An arginine on a helix of the target, a GreA/GreB C-terminal domain-containing transcription elongation factor from Hyphomicrobiales, stood out at this site. The starting nanobody (VHH) met its charge with an aspartate and laid tryptophans against its side chain.

The target sequence, possibly one domain of the protein, was: MSALPTSHISLTARDYAILRGIALHRPLAPRGYYTLLSAKLVCAEVVESVADDVATLDSLVRYRVGAGSTLEHRLVVGSFESMMGTNVSVRSMVGLALIGARAGHEVDLPGREETRVAIETVSPAPRREWVRASGQGLG

The starting nanobody was: EVQLVESGGGLVQAGGSLRLSCVASGIISKTSIMAWYRQPPGNERDWVATIYKKSKDYADSVKGRFTVSRDNAKNTLYLQMNSLEPEDTATYYCWDFKQDIWGQGTLVTVSS

Predicted complex (target, then binder):
Amino acid sequence: MSALPTSHISLTARDYAILRGIALHRPLAPRGYYTLLSAKLVCAEVVESVADDVATLDSLVRYRVGAGSTLEHRLVVGSFESMMGTNVSVRSMVGLALIGARAGHEVDLPGREETRVAIETVSPAPRREWVRASGQGLG
Amino acid sequence: EVQLVESGGGLVQAGGSLRLSCVASGIISKTSIMAWYRQPPGNERDWVATIYKKSKDYADSVKGRFTVSRDNAKNTLYLQMNSLEPEDTATYYCWDFKQDIWGQGTLVTVSS
């Protein structure tokens, strides 16, 4: 438990609540998804906002899985969308590994000794209030 | 012991509005994270909205239509639901982070 690579996990209240909801539906999963999910929920520091280099939902994350090439995906909640190759879901093992983790760190995937997720960069999610073109405080 | 009790659900036509309440029967931390979830018939319980201090966050499917709010003096969490769609049909649950407790749910049915 204390040996998990979660010492740098920070989650917003939103992201924690989303993961907590996913944990309600623990299926008889053959992989260690729910092991990693439980570890993150136990170990995460829940904060109002995270540092810019910590992955949250809607972050654009550059990362590698194992010895593979660099990928760049938006971290989302949903499963496969019609725009394959642009999003990675927290419902996948890789997406779960990314959420709450800091750029420059690696996360070992449970049950796969040779598989690590290495986080290269994180571009933070846009602020929701910025998206409206109404001249709110910034305009 | 603390319990959460949701109310305000019912049958409403598409385009309508409802306001859900979640009343705590005990001491709830005023700084706890609280959230609303919903479980459509035959489906998993999904996150809807979270409130923590001054921050409010919403699922994309409800953003702009739903508003979460909190009255700490009344130990009550609210969900204002406007422009309701048939896809909003679900049992709605509230949740408190610090106690890790859930209400029993209130059913919302949106008819077309």

All structures and outcomes here were computed, and none was measured. Numbering runs sequentially along each chain and follows no antibody scheme.

That arginine was target Arg20. The nanobody covered the surrounding helix with both framework and CDR residues, while its CDR2 reached toward target Glu48, on a loop just past the strand residues Val46 and Val47.

What the first mutation, Ala35 to Met in CDR1, did to predicted binding was weaken it sharply. The alanine had only grazed target Ala17, and with methionine the nanobody could not be placed reliably. There was probably too little room above the helix for a long side chain.

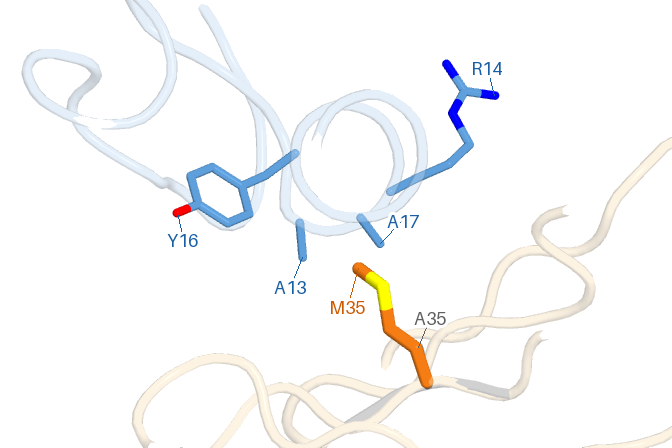
Ala35 to Met is overlaid on the earlier pose, with the old side chain gray, the new one orange and target Ala13, Arg14, Tyr16 and Ala17 blue. Throughout, dashed lines are the polar contacts of just the one model drawn; the description keeps to bonds found in a majority of the models.

With Ser55 to Arg in CDR2, modelled binding was much worse. Serine had made glancing contact with target Glu48, and although arginine could in principle pair with that carboxylate, no dependable complex emerged. Its bulk may have outweighed the attraction.

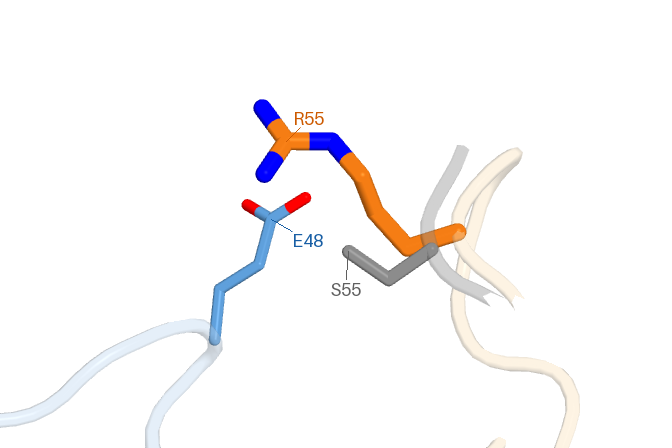
Ser55 to Arg is overlaid on the earlier pose beside target Glu48.

The Phe97 to Tyr variant, in CDR3, was predicted to bind more weakly than the starting design. Phenylalanine had rested on target Tyr16 and Val46. The variant docked differently, with its tyrosine against target Pro5, Leu36, Leu109 and Pro110 and hydrogen bonded to the backbone of Asp108. The added hydroxyl may have suited the original patch poorly.

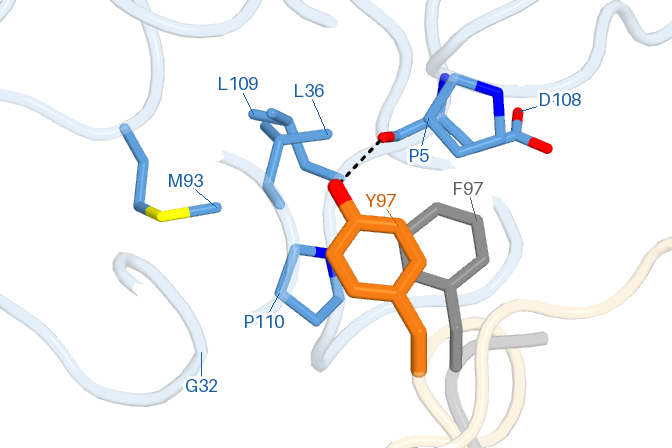
Phe97 to Tyr is shown with the old binder laid onto the new pose, near target Pro5, Leu36, Asp108, Leu109 and Pro110.

Next came Asp100 to Glu in CDR3, and the outcome was a steep decline in computed binding. Aspartate had made the salt bridge to target Arg20, whereas glutamate left the binding mode uncertain. Since the charge was unchanged, side-chain length seemed to matter.

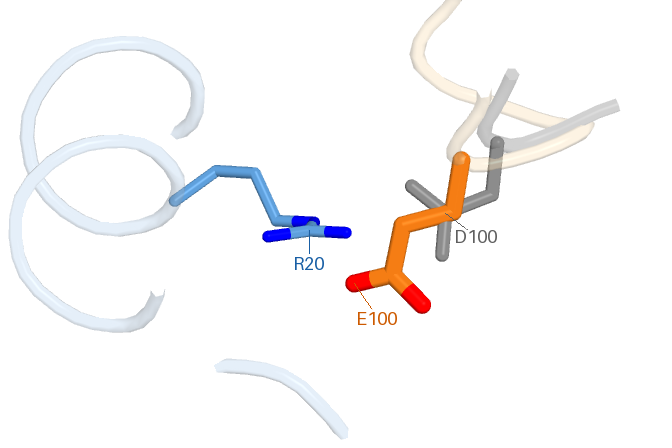
Asp100 to Glu is overlaid on the earlier pose beside target Arg20.

Asp57 to Trp in CDR2 was predicted to improve binding, and this variant became the best design so far. Aspartate had touched target Arg14 without forming a salt bridge. Tryptophan lay against both Ala13 and Arg14, plausibly because a broad indole suits a methyl group and an arginine's long side chain. Nearby, binder Tyr52 gained contact with target Val47, and binder Ser55 settled against target Glu48 with a backbone hydrogen bond.

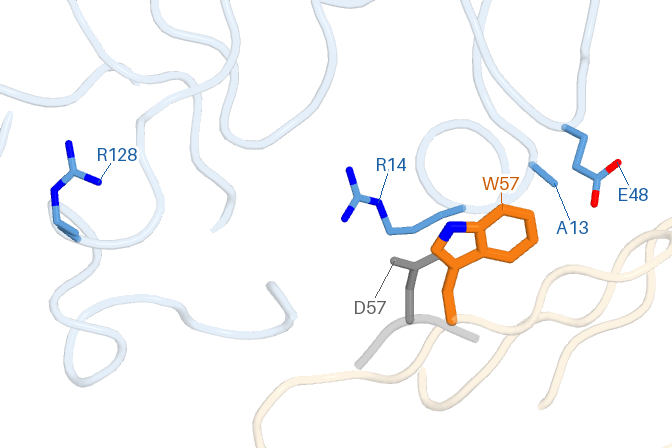
Asp57 to Trp is shown with target Ala13, Arg14, Glu48 and Arg128.

What Tyr52 to Ile did to the predicted binding of that Trp57 design was weaken it greatly. The CDR2 tyrosine had spanned target Ala13, Val47 and Glu48, and isoleucine gave no trustworthy placement. A shorter, branched side chain presumably could not bridge helix and strand.

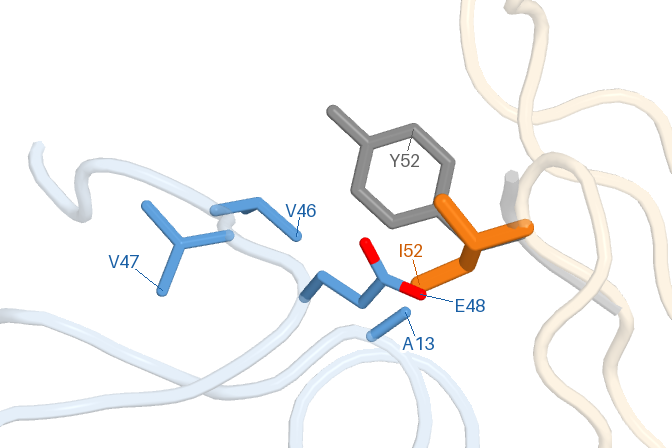
Tyr52 to Ile is overlaid on the earlier pose near target Ala13, Val46, Val47 and Glu48.

Under Ser55 to Ile, expected binding was far worse. In the best design so far, serine hydrogen bonded to target Glu48 through both backbone and side chain. The variant had no convincing arrangement, perhaps because it exchanged a hydroxyl for hydrophobic bulk beside a charge.

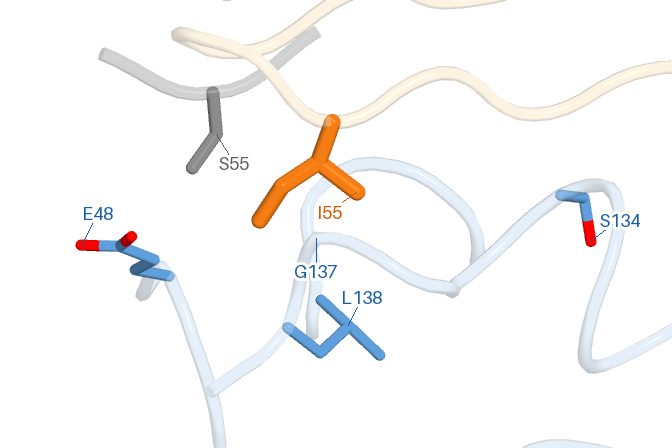
Ser55 to Ile is shown with target Glu48, Ser134, Gly137 and Leu138.

For the Tyr52 to Trp variant, modelled binding was much weaker than for the best design so far. No reliable complex replaced the one in which tyrosine met target Ala13, Val47 and Glu48. An aromatic ring was apparently not enough, and the indole may have been too wide.

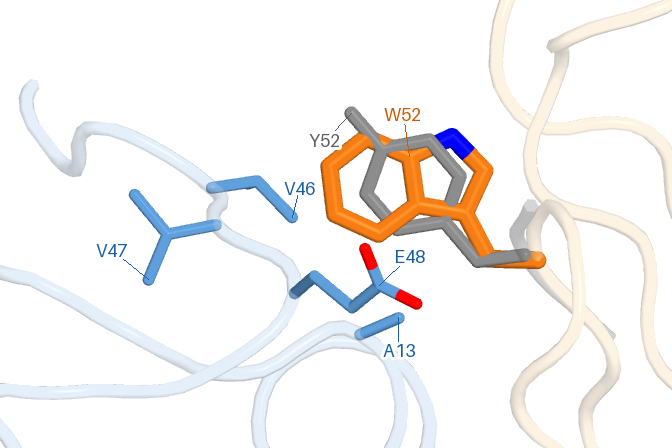
Tyr52 to Trp is shown with target Ala13, Val46, Val47 and Glu48.

The next mutation was Thr50 to Ala in CDR2, and the result was a large drop in predicted binding. Threonine had sat against target Ala13, while the alanine variant could not be positioned with confidence. Trimming it may have left a gap against the helix.

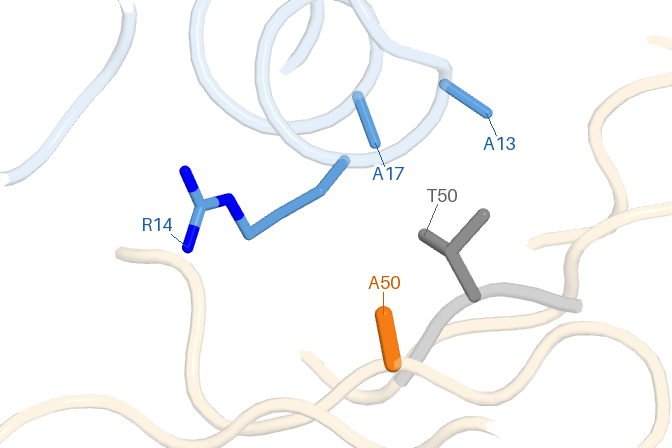
Thr50 to Ala is shown with target Ala13, Arg14 and Ala17.

Trp57 to Glu was expected to impair binding severely. It removed the ring covering target Ala13 and Arg14, and no well-defined complex remained. A negative charge near the arginine seemed a poor substitute for that surface.

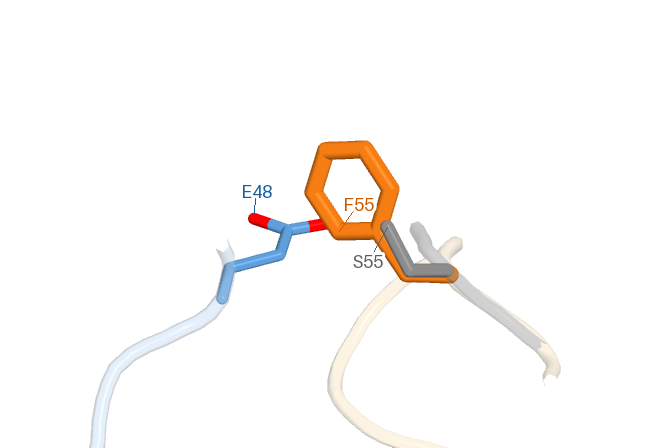
Ser55 to Phe is overlaid on the earlier pose beside target Glu48.

A variant that preceded that glutamate mutation, Ser55 to Phe, also weakened predicted binding greatly. Serine's hydrogen bonds to target Glu48 gave way to an uncertain placement. As with arginine and isoleucine, a larger residue probably did not fit.

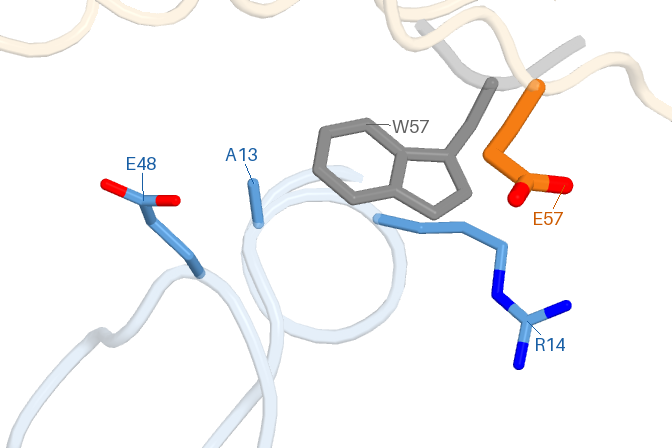
Trp57 to Glu is shown with target Ala13, Arg14 and Glu48.

With Ile33 to Val in CDR1, computed binding was better, and the mutation joined Trp57 in the best design so far. Isoleucine had touched target Ala13 and Val46, whereas valine kept only Ala13. Losing a contact did not explain the gain, although the smaller residue might have eased crowding.

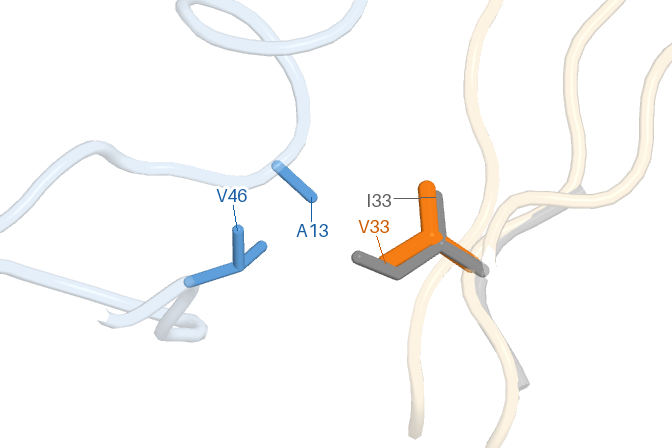
Ile33 to Val is shown with target Ala13 and Val46.

The Trp57 to Asp variant was predicted to bind far more weakly than the best design so far. Restoring the starting residue, now alongside Val33, removed the indole from target Ala13 and Arg14 and left no credible docking. This again suggested that the position needed surface more than charge.

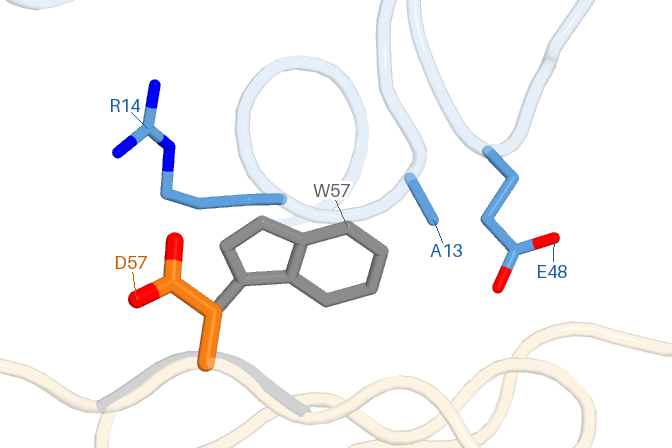
Trp57 to Asp is overlaid on the earlier pose near target Ala13, Arg14 and Glu48.

Then came Phe97 to Ser, and the outcome was an improvement in modelled binding, so it was carried forward. The ring's contacts with target Tyr16 and Val46 dwindled to a light touch on Tyr16. Binder Tyr52, however, now lay against Val46 and hydrogen bonded to its backbone. A small residue at 97 may have made room for this in a way that neither phenylalanine nor tyrosine could.

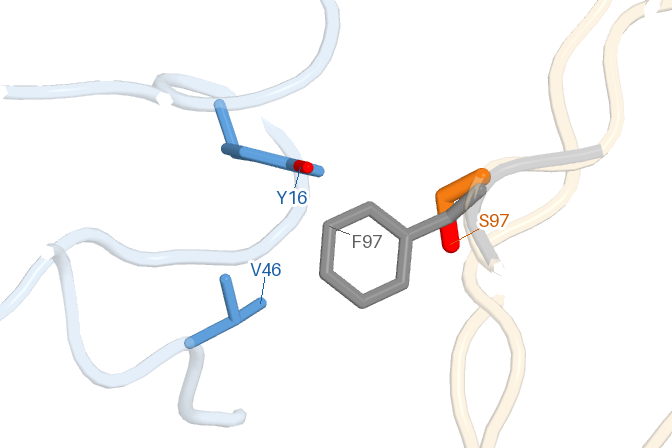
Phe97 to Ser is shown with target Tyr16 and Val46.

Tyr52 to Thr was predicted to impair binding. Threonine touched and hydrogen bonded to target Glu48 but gave up Ala13, Val46 and Val47. Binder Lys54 gained packing against Glu48, yet Lys53 lost its own, and the backbone hydrogen bonds from Lys54 and Ser55 disappeared. The tyrosine appeared to hold its neighbours in place.

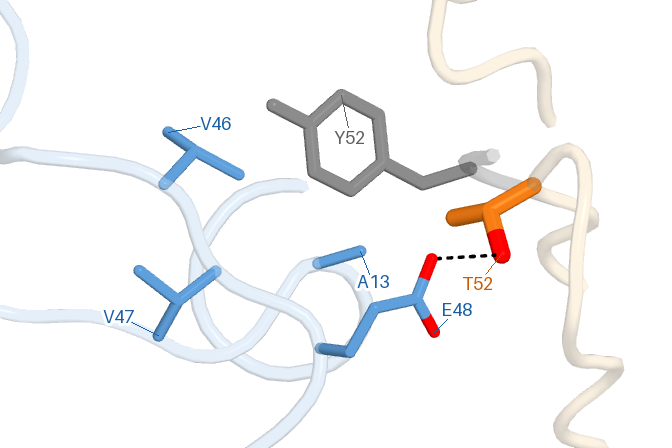
Tyr52 to Thr is shown with target Ala13, Val46, Val47 and Glu48.

What Tyr52 to Arg did to expected binding was weaken it drastically. Arginine kept only the contact with target Ala13 and formed no salt bridge to Glu48. Binder Lys53 again lost contact with Glu48, and Lys54 and Ser55 their backbone hydrogen bonds to it, suggesting that a flexible chain could not brace the loop.

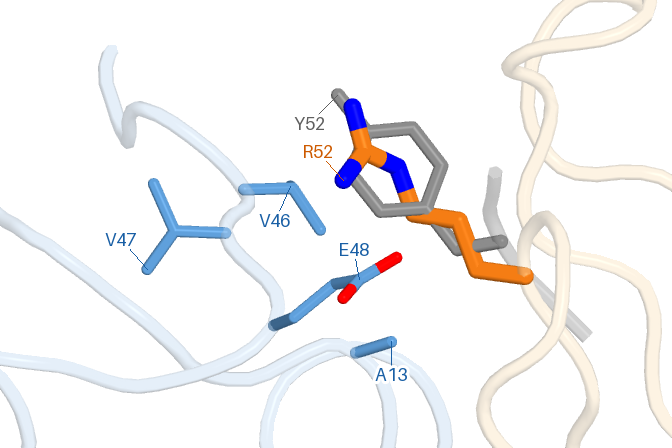
Tyr52 to Arg is shown with target Ala13, Val46, Val47 and Glu48.

The best design overall combined Asp57 to Trp, Ile33 to Val and Phe97 to Ser. It was predicted to bind far better than the start, through a confidently modelled interface.

Its sequence was: EVQLVESGGGLVQAGGSLRLSCVASGIISKTSVMAWYRQPPGNERDWVATIYKKSKWYADSVKGRFTVSRDNAKNTLYLQMNSLEPEDTATYYCWDSKQDIWGQGTLVTVSS

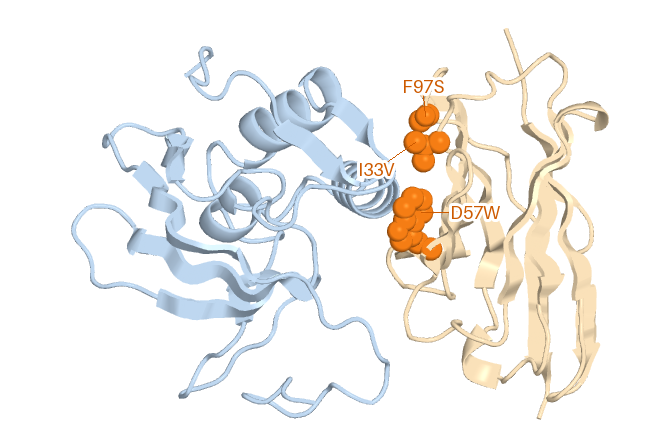
The final complex is shown with the target pale blue, the binder pale orange and the side chains that differ from the start as orange spheres.

Overall, the predictions favored a binder that covered the target's helix and fitted CDR2 closely against Val46 to Glu48. On the binder, that meant tyrosine at 52 to span helix and strand, a small hydrogen-bonding serine at 55, tryptophan at 57 over target Ala13 and Arg14, and threonine at 50 against the helix. Target Arg20 was best served by aspartate at 100, accompanied by binder Trp95 and Trp102. Those tryptophans were never varied, nor were the framework contacts Tyr37, Glu44, Arg45, Trp47 and Lys63, the last of which paired with target Glu129.

The predictions also preferred the smaller choices at binder positions 33, 35 and 97: valine, alanine and serine. They disfavored bulk at 35 or 55, tyrosine at 97, a longer acid at 100, every replacement tried for Tyr52, and trading a close fit at 52, 55 or 57 for a charge that merely looked complementary.